# A helical minibinder against ThiS

The starting design is an 88-residue minibinder that lays its first helix across the strands and loops of the sulfur carrier protein ThiS, from Pseudomonadota. The structures and binding changes here all come from computation, with nothing measured.

Target sequence: MKIILNGVEKPLKAQTPITALLESEGFADKLVAVAVNGAFVPKSQHASALLKDGDQIEIVAPMQGG

Starting design: GALEEGGEELLKEIEEELFEAMAELIFTIRREPDPEQGRKFLEVFRKGSLRESFEEVREFIERQDGISPEIKRLFEKAERIFEKYEAQ

Modelled complex:
Amino acid sequence: MKIILNGVEKPLKAQTPITALLESEGFADKLVAVAVNGAFVPKSQHASALLKDGDQIEIVAPMQGG
Amino acid sequence: GALEEGGEELLKEIEEELFEAMAELIFTIRREPDPEQGRKFLEVFRKGSLRESFEEVREFIERQDGISPEIKRLFEKAERIFEKYEAQ
């Protein structure tokens, strides 16, 4: 399947939770905020929320502060 | 070290709570009622301090005469966490 991450198409395996996407993008154990199709997804739901084909995903992390 | 045990960890927990509450509030504003303003808040949120982000959103909300109950509730949640953040 494919998702749209910050406006860019990316291939993913079916049944991919948000936590797996975050890990593959280098955000494992990082402070981030996630929206799926414009809707905020709380961190408590990242492990159970499965991404669907064509989902538009936004990952927001703070810019490097120092 | 430079900080007492627990103090640094408590501040980190409060900062994470505030970050998540601000993100939820800003994404909600961007969805409705004001996508353009929400996008601008996200830009500040990514670049600025949590204080700056909260203060800009607060100013916007205080200028509104008809915010939705959902945004009001999310703002009040963020405000309570911000007060804890400021007390540190």

Along binder helix 1, E16 meets ThiS L31, and F19 nestles among ThiS L31, V32, A33 and P62. Binder E20, A23 and E24 gather around ThiS F40, with E20 also hydrogen-bonding to the backbone of ThiS K43. Binder F27 covers ThiS A35, F40 and V60, and binder R30 forms a salt bridge with ThiS E58. From binder helix 2, F45 and R46 reach ThiS V60, and the R46 backbone hydrogen-bonds to that of ThiS M63.

Each round makes replacements in the running best, initially this design. Below, target residues are labelled as such, and all others belong to the binder.

1. R30K/R46A is predicted to stabilize the complex and becomes the running best. Lysine keeps the positive charge and the salt bridge to ThiS E58. Alanine gives up contact with ThiS V60 but retains the bond to ThiS M63, which needs only backbone. F27 also gains contact with ThiS E58. Either replacement could be responsible for the improvement.

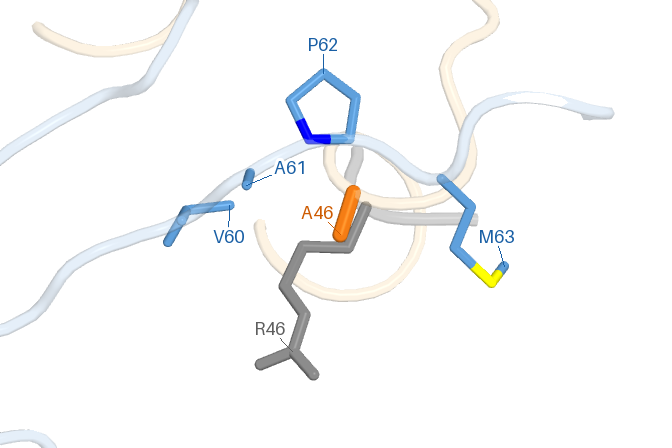
R46A beside ThiS V60 through M63, with the old side chain gray, the new one orange and target residues blue. Here and below, any dashes link polar atoms that lie close in one sampled model; the description keeps to bonds found in a majority of the models.

2. With P33L/F45L, predicted affinity rises, and both replacements are carried forward. Position 33, in helix 1, makes no lasting contact with the target as either residue, and leucine at 45 loses phenylalanine's contact with ThiS V60. The contacts don't explain the gain, though replacing a proline may help the binder's own helix.

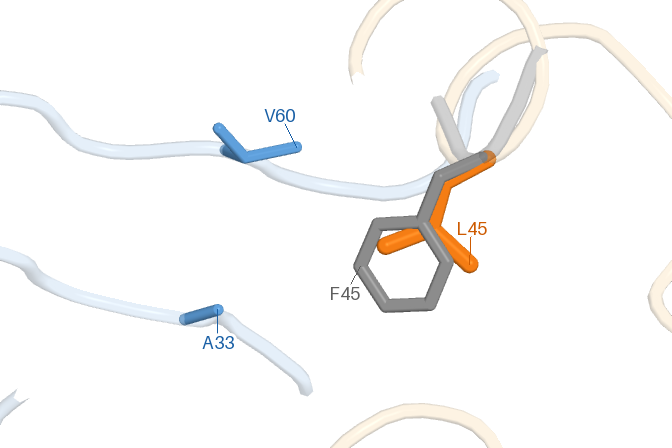
F45L shown with ThiS A33 and V60.

3. K47N/I61V leaves predicted affinity about the same, so the running best stands. In helix 2, K47 rests against ThiS M63, which the shorter asparagine only grazes. Position 61, in helix 3, has no firm contact either way. Loosening the contact at 47 appears tolerable.

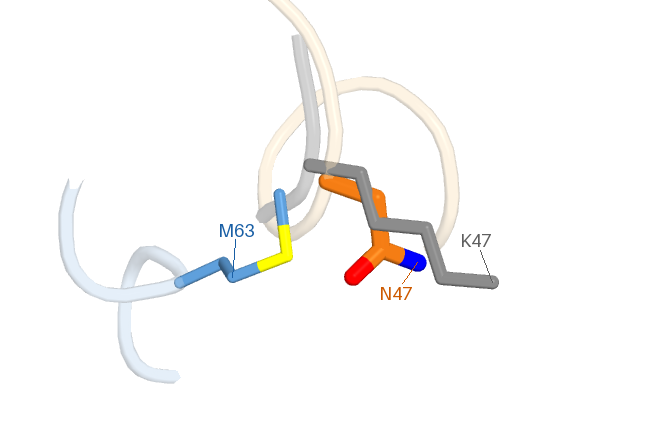
K47N next to ThiS M63.

4. A23Q/K47R is predicted to destabilize the complex greatly. A23 sits against ThiS F40 and K47 against ThiS M63, but the variant cannot be placed reliably on the target. Since arginine preserves lysine's charge, the likelier cause is glutamine crowding a space that suits alanine's methyl group.

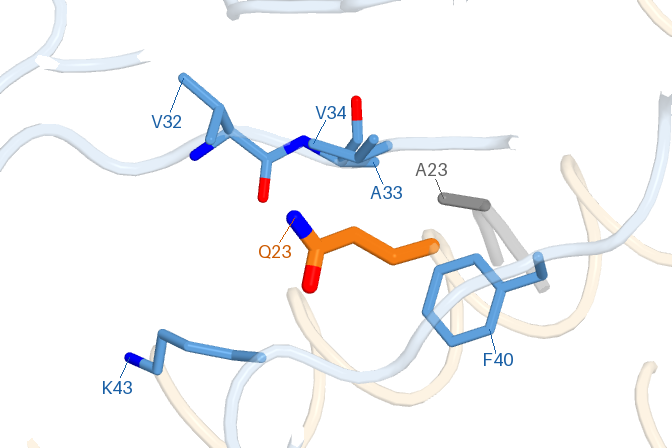
A23Q overlaid on the earlier design's pose, near ThiS A33, F40 and K43.

5. E20R/A46Q makes little difference to predicted affinity and is not kept. Arginine only brushes ThiS L31 and F40 and loses the bond to ThiS K43, while F19 slips off ThiS A33. Glutamine adds contact with ThiS V60 and keeps the backbone bond. Either these changes offset each other, or each matters little.

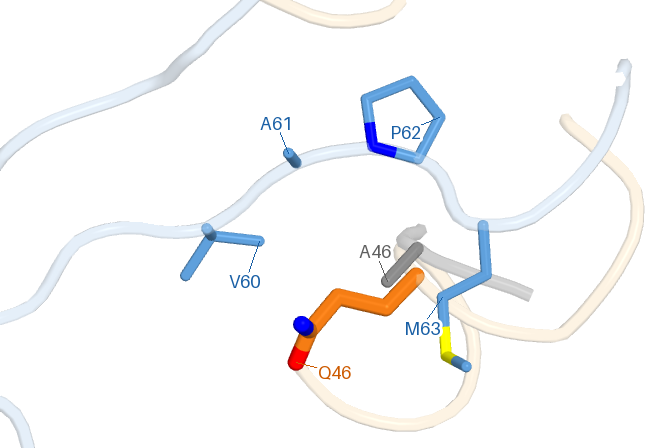
A46Q alongside ThiS V60 through M63.

6. After E16D/L25V, predicted affinity holds level, and the running best is unchanged. Aspartate is a carbon shorter than glutamate but has the same charge and still reaches ThiS L31. Neither residue at 25, in helix 1, engages the target consistently, so the interface is much as before.

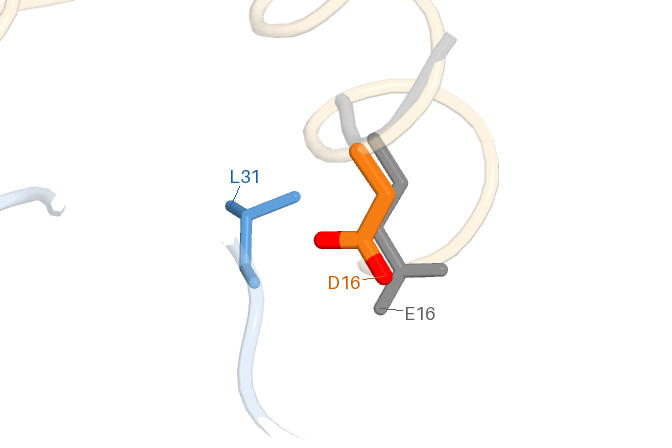
E16D beside ThiS L31.

7. With F19Y/F27H, predicted affinity falls sharply. Tyrosine keeps the neighbours of F19 and adds a hydrogen bond to the backbone of ThiS V60. The smaller, more polar histidine holds ThiS A35 and F40 but loses ThiS E58 and V60. Reduced nonpolar cover at 27 may be the cost, or burying a hydroxyl at 19 may be. An added hydrogen bond is no guarantee of a gain.

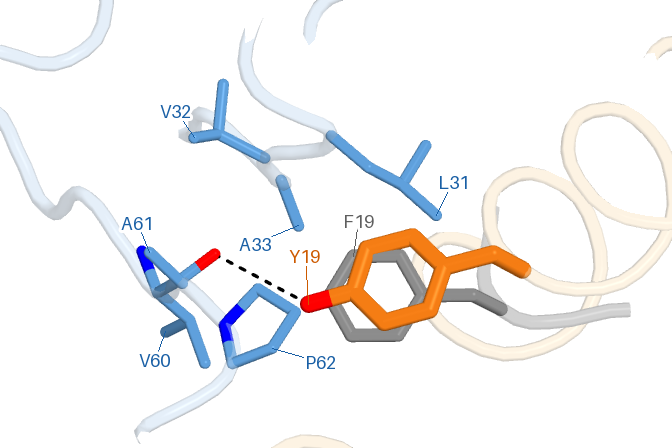
F19Y among ThiS L31, V32, A33, V60 and P62.

8. F19V/A23D is predicted to destabilize the complex severely. No trustworthy bound arrangement emerges, so we can reason only from the old contacts. Valine probably underfills the space between ThiS L31 and P62, while aspartate would press a charge against the ring of ThiS F40. Either could be enough.

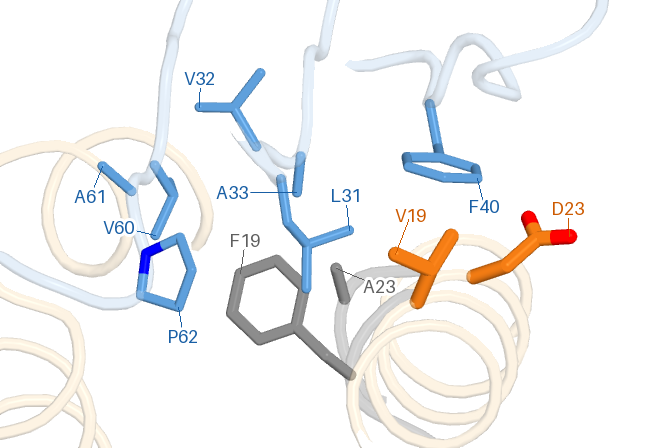
F19V/A23D with ThiS L31, A33, F40 and P62.

9. E24V/F27W brings a large fall in predicted affinity. Valine still meets ThiS F40. Tryptophan extends its reach to ThiS A33 and V34 and hydrogen-bonds to ThiS E58. Elsewhere, R31 gains a bond to the backbone of ThiS G38, and E20 loses its bond to ThiS K43. The richer contacts don't account for the fall, although the bulkier ring may shift how the helix sits.

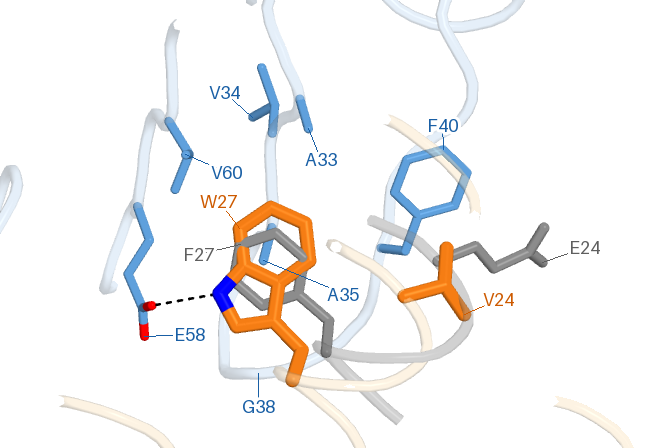
E24V/F27W facing ThiS A35, F40, E58 and V60.

10. For E24F/A46I, the predicted stability of the complex is essentially unchanged, and neither replacement is adopted. Phenylalanine leans on ThiS F40 as glutamate does, suggesting that 24 needs no charge. Isoleucine keeps the backbone bond and adds nonpolar contact with ThiS V60 and M63, with no net benefit for the pair.

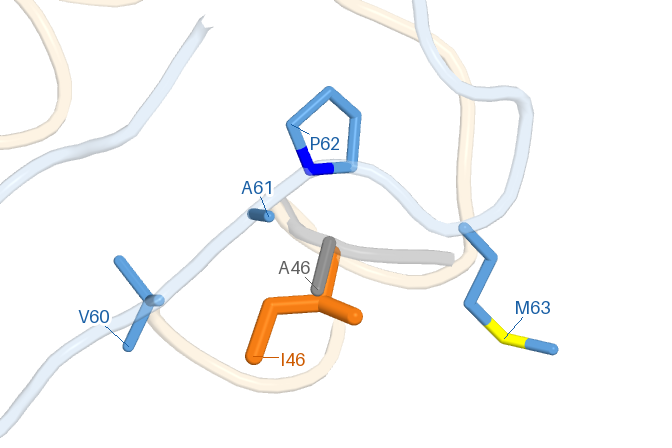
A46I beside ThiS V60 through M63.

11. F19W/E20P sends predicted affinity steeply down. Tryptophan additionally reaches ThiS V60 and A61, proline trades ThiS F40 and K43 for ThiS L31, and E16 loses its hold on that leucine. Proline lacks the amide hydrogen that a helix uses, so it may distort this central stretch, though the larger ring could also contribute.

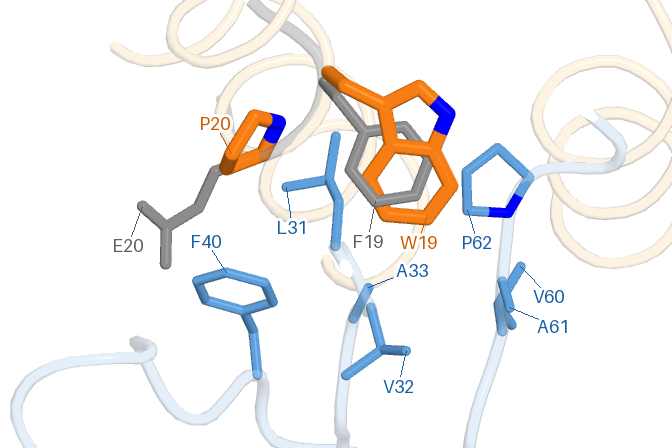
F19W/E20P near ThiS L31, F40, V60 and P62.

12. R31D/L42H is predicted to destabilize the complex strongly. In helix 1, R31 skims ThiS G38 and A39, and aspartate skims only the glycine. In helix 2, L42 lightly meets ThiS E58 and V60, whereas histidine presses against the valine. F27 also spreads to ThiS A33 and V34. A polar ring on a nonpolar surface, or added negative charge in the region of ThiS E58, could explain the loss.

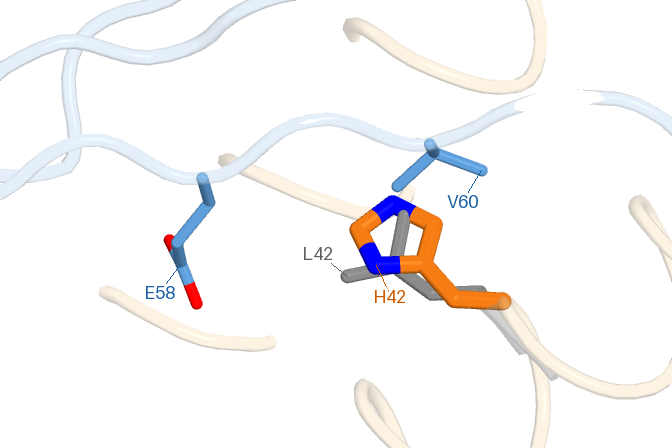
L42H with ThiS E58 and V60.

13. With E16D/K30L, predicted affinity falls a long way. Aspartate again keeps contact with ThiS L31, but leucine cannot form the salt bridge to ThiS E58, and K47 comes away from ThiS M63. Because E16D is tolerated in round 6, the missing positive charge at 30 is the probable cause.

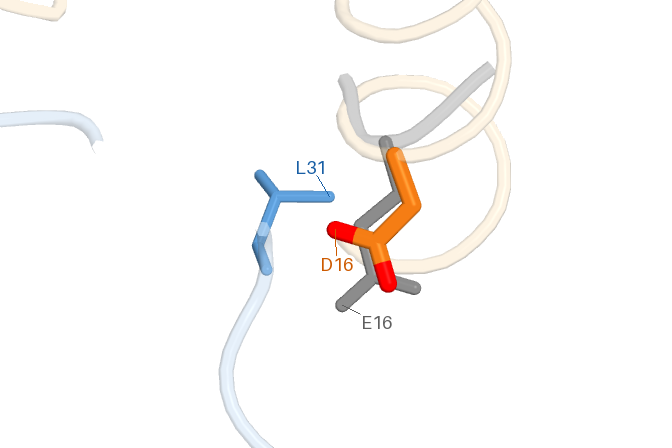
E16D and its target neighbour L31.

14. E20L/A46L lowers predicted affinity greatly. L20 turns to ThiS L31 and A33, abandoning ThiS F40 and K43. L46 loses the backbone bond to ThiS M63, K47 leaves that methionine too, and F27 picks up ThiS A33. Changes along both helices suggest a shifted binder, which we cannot assign to one replacement.

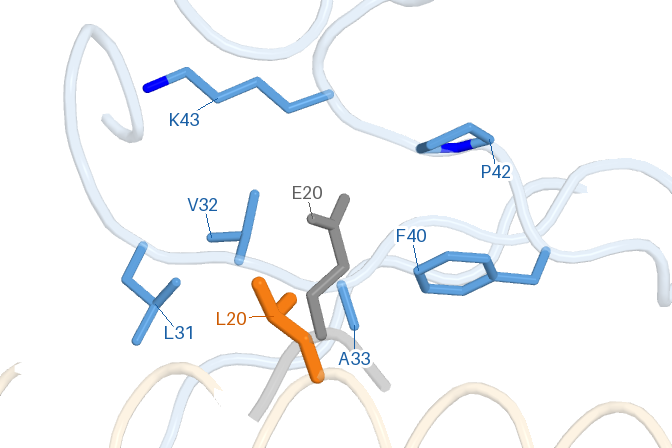
E20L amid ThiS L31, A33, F40 and K43.

15. E20D/A46M is predicted to destabilize the complex. The shorter aspartate keeps the charge but loses the bond to ThiS K43, making only glancing contact with ThiS L31, V32 and F40. Methionine makes the same contacts as the tolerated glutamine of round 5, which points toward position 20. Yet arginine loses that bond too without a net penalty, so the bond alone is an incomplete explanation.

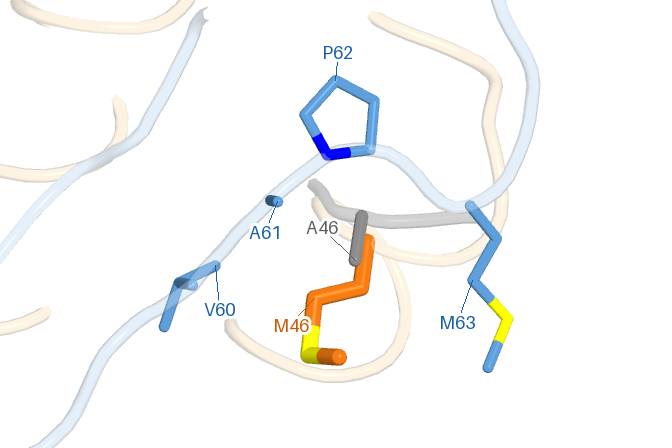
A46M next to ThiS V60 through M63.

16. With E24Q/F27P, predicted affinity drops heavily, and the variant's placement is uncertain. Glutamine is a mild change at a position that accepts phenylalanine in round 10. Proline is the stronger suspect, since it removes the ring covering ThiS A35, F40, E58 and V60 and may kink the helix.

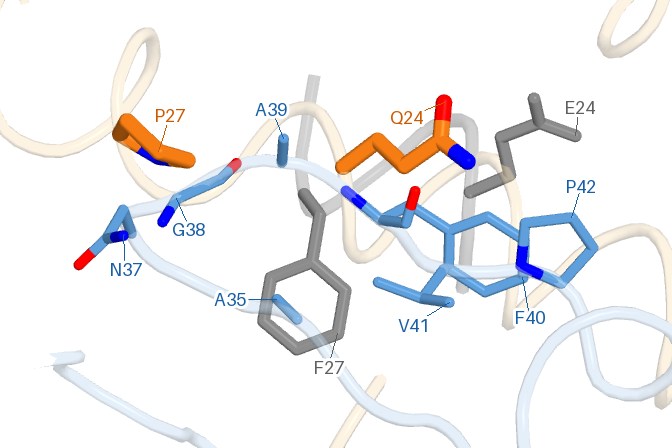
E24Q/F27P overlaid on the earlier design's pose, near ThiS A35, G38 and F40.

The best design overall comes from round 2 and carries R30K/P33L/F45L/R46A. Its predicted affinity is far above that of the start, and its interface is modelled with confidence.

Final design: GALEEGGEELLKEIEEELFEAMAELIFTIKRELDPEQGRKFLEVLAKGSLRESFEEVREFIERQDGISPEIKRLFEKAERIFEKYEAQ

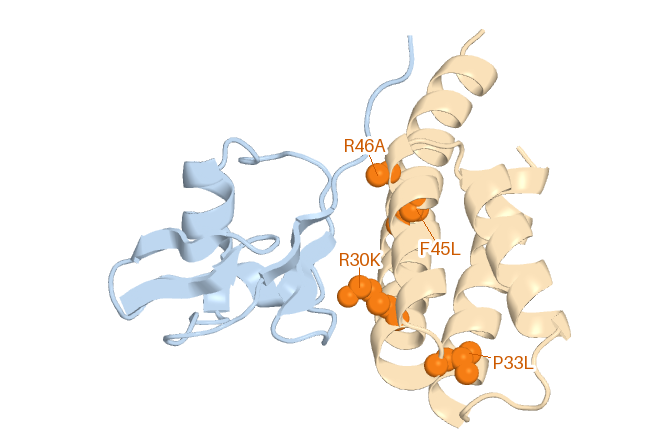
The final complex, with ThiS pale blue, the binder pale orange and side chains that differ from the start as orange spheres.

So what does ThiS want from a binder? The predictions favor an unbroken helix with phenylalanine at 19, against ThiS L31, V32, A33 and P62, and at 27, over ThiS A35, F40 and V60. They favor a small alanine at 23 beside ThiS F40 and a positive charge at 30 facing ThiS E58. Glutamate is the safest choice at 20. At 46, alanine suffices to keep the backbone bond to ThiS M63, and positions 16, 24 and 47 allow some latitude.

Because the replacements come in pairs, these preferences are inferences. With that caution, the predictions argue against resizing the two rings or making them more polar, adding bulk or charge at 23, removing the charge at 30, combining an acid at 31 with histidine at 42, or putting proline in the contacting stretch of helix 1.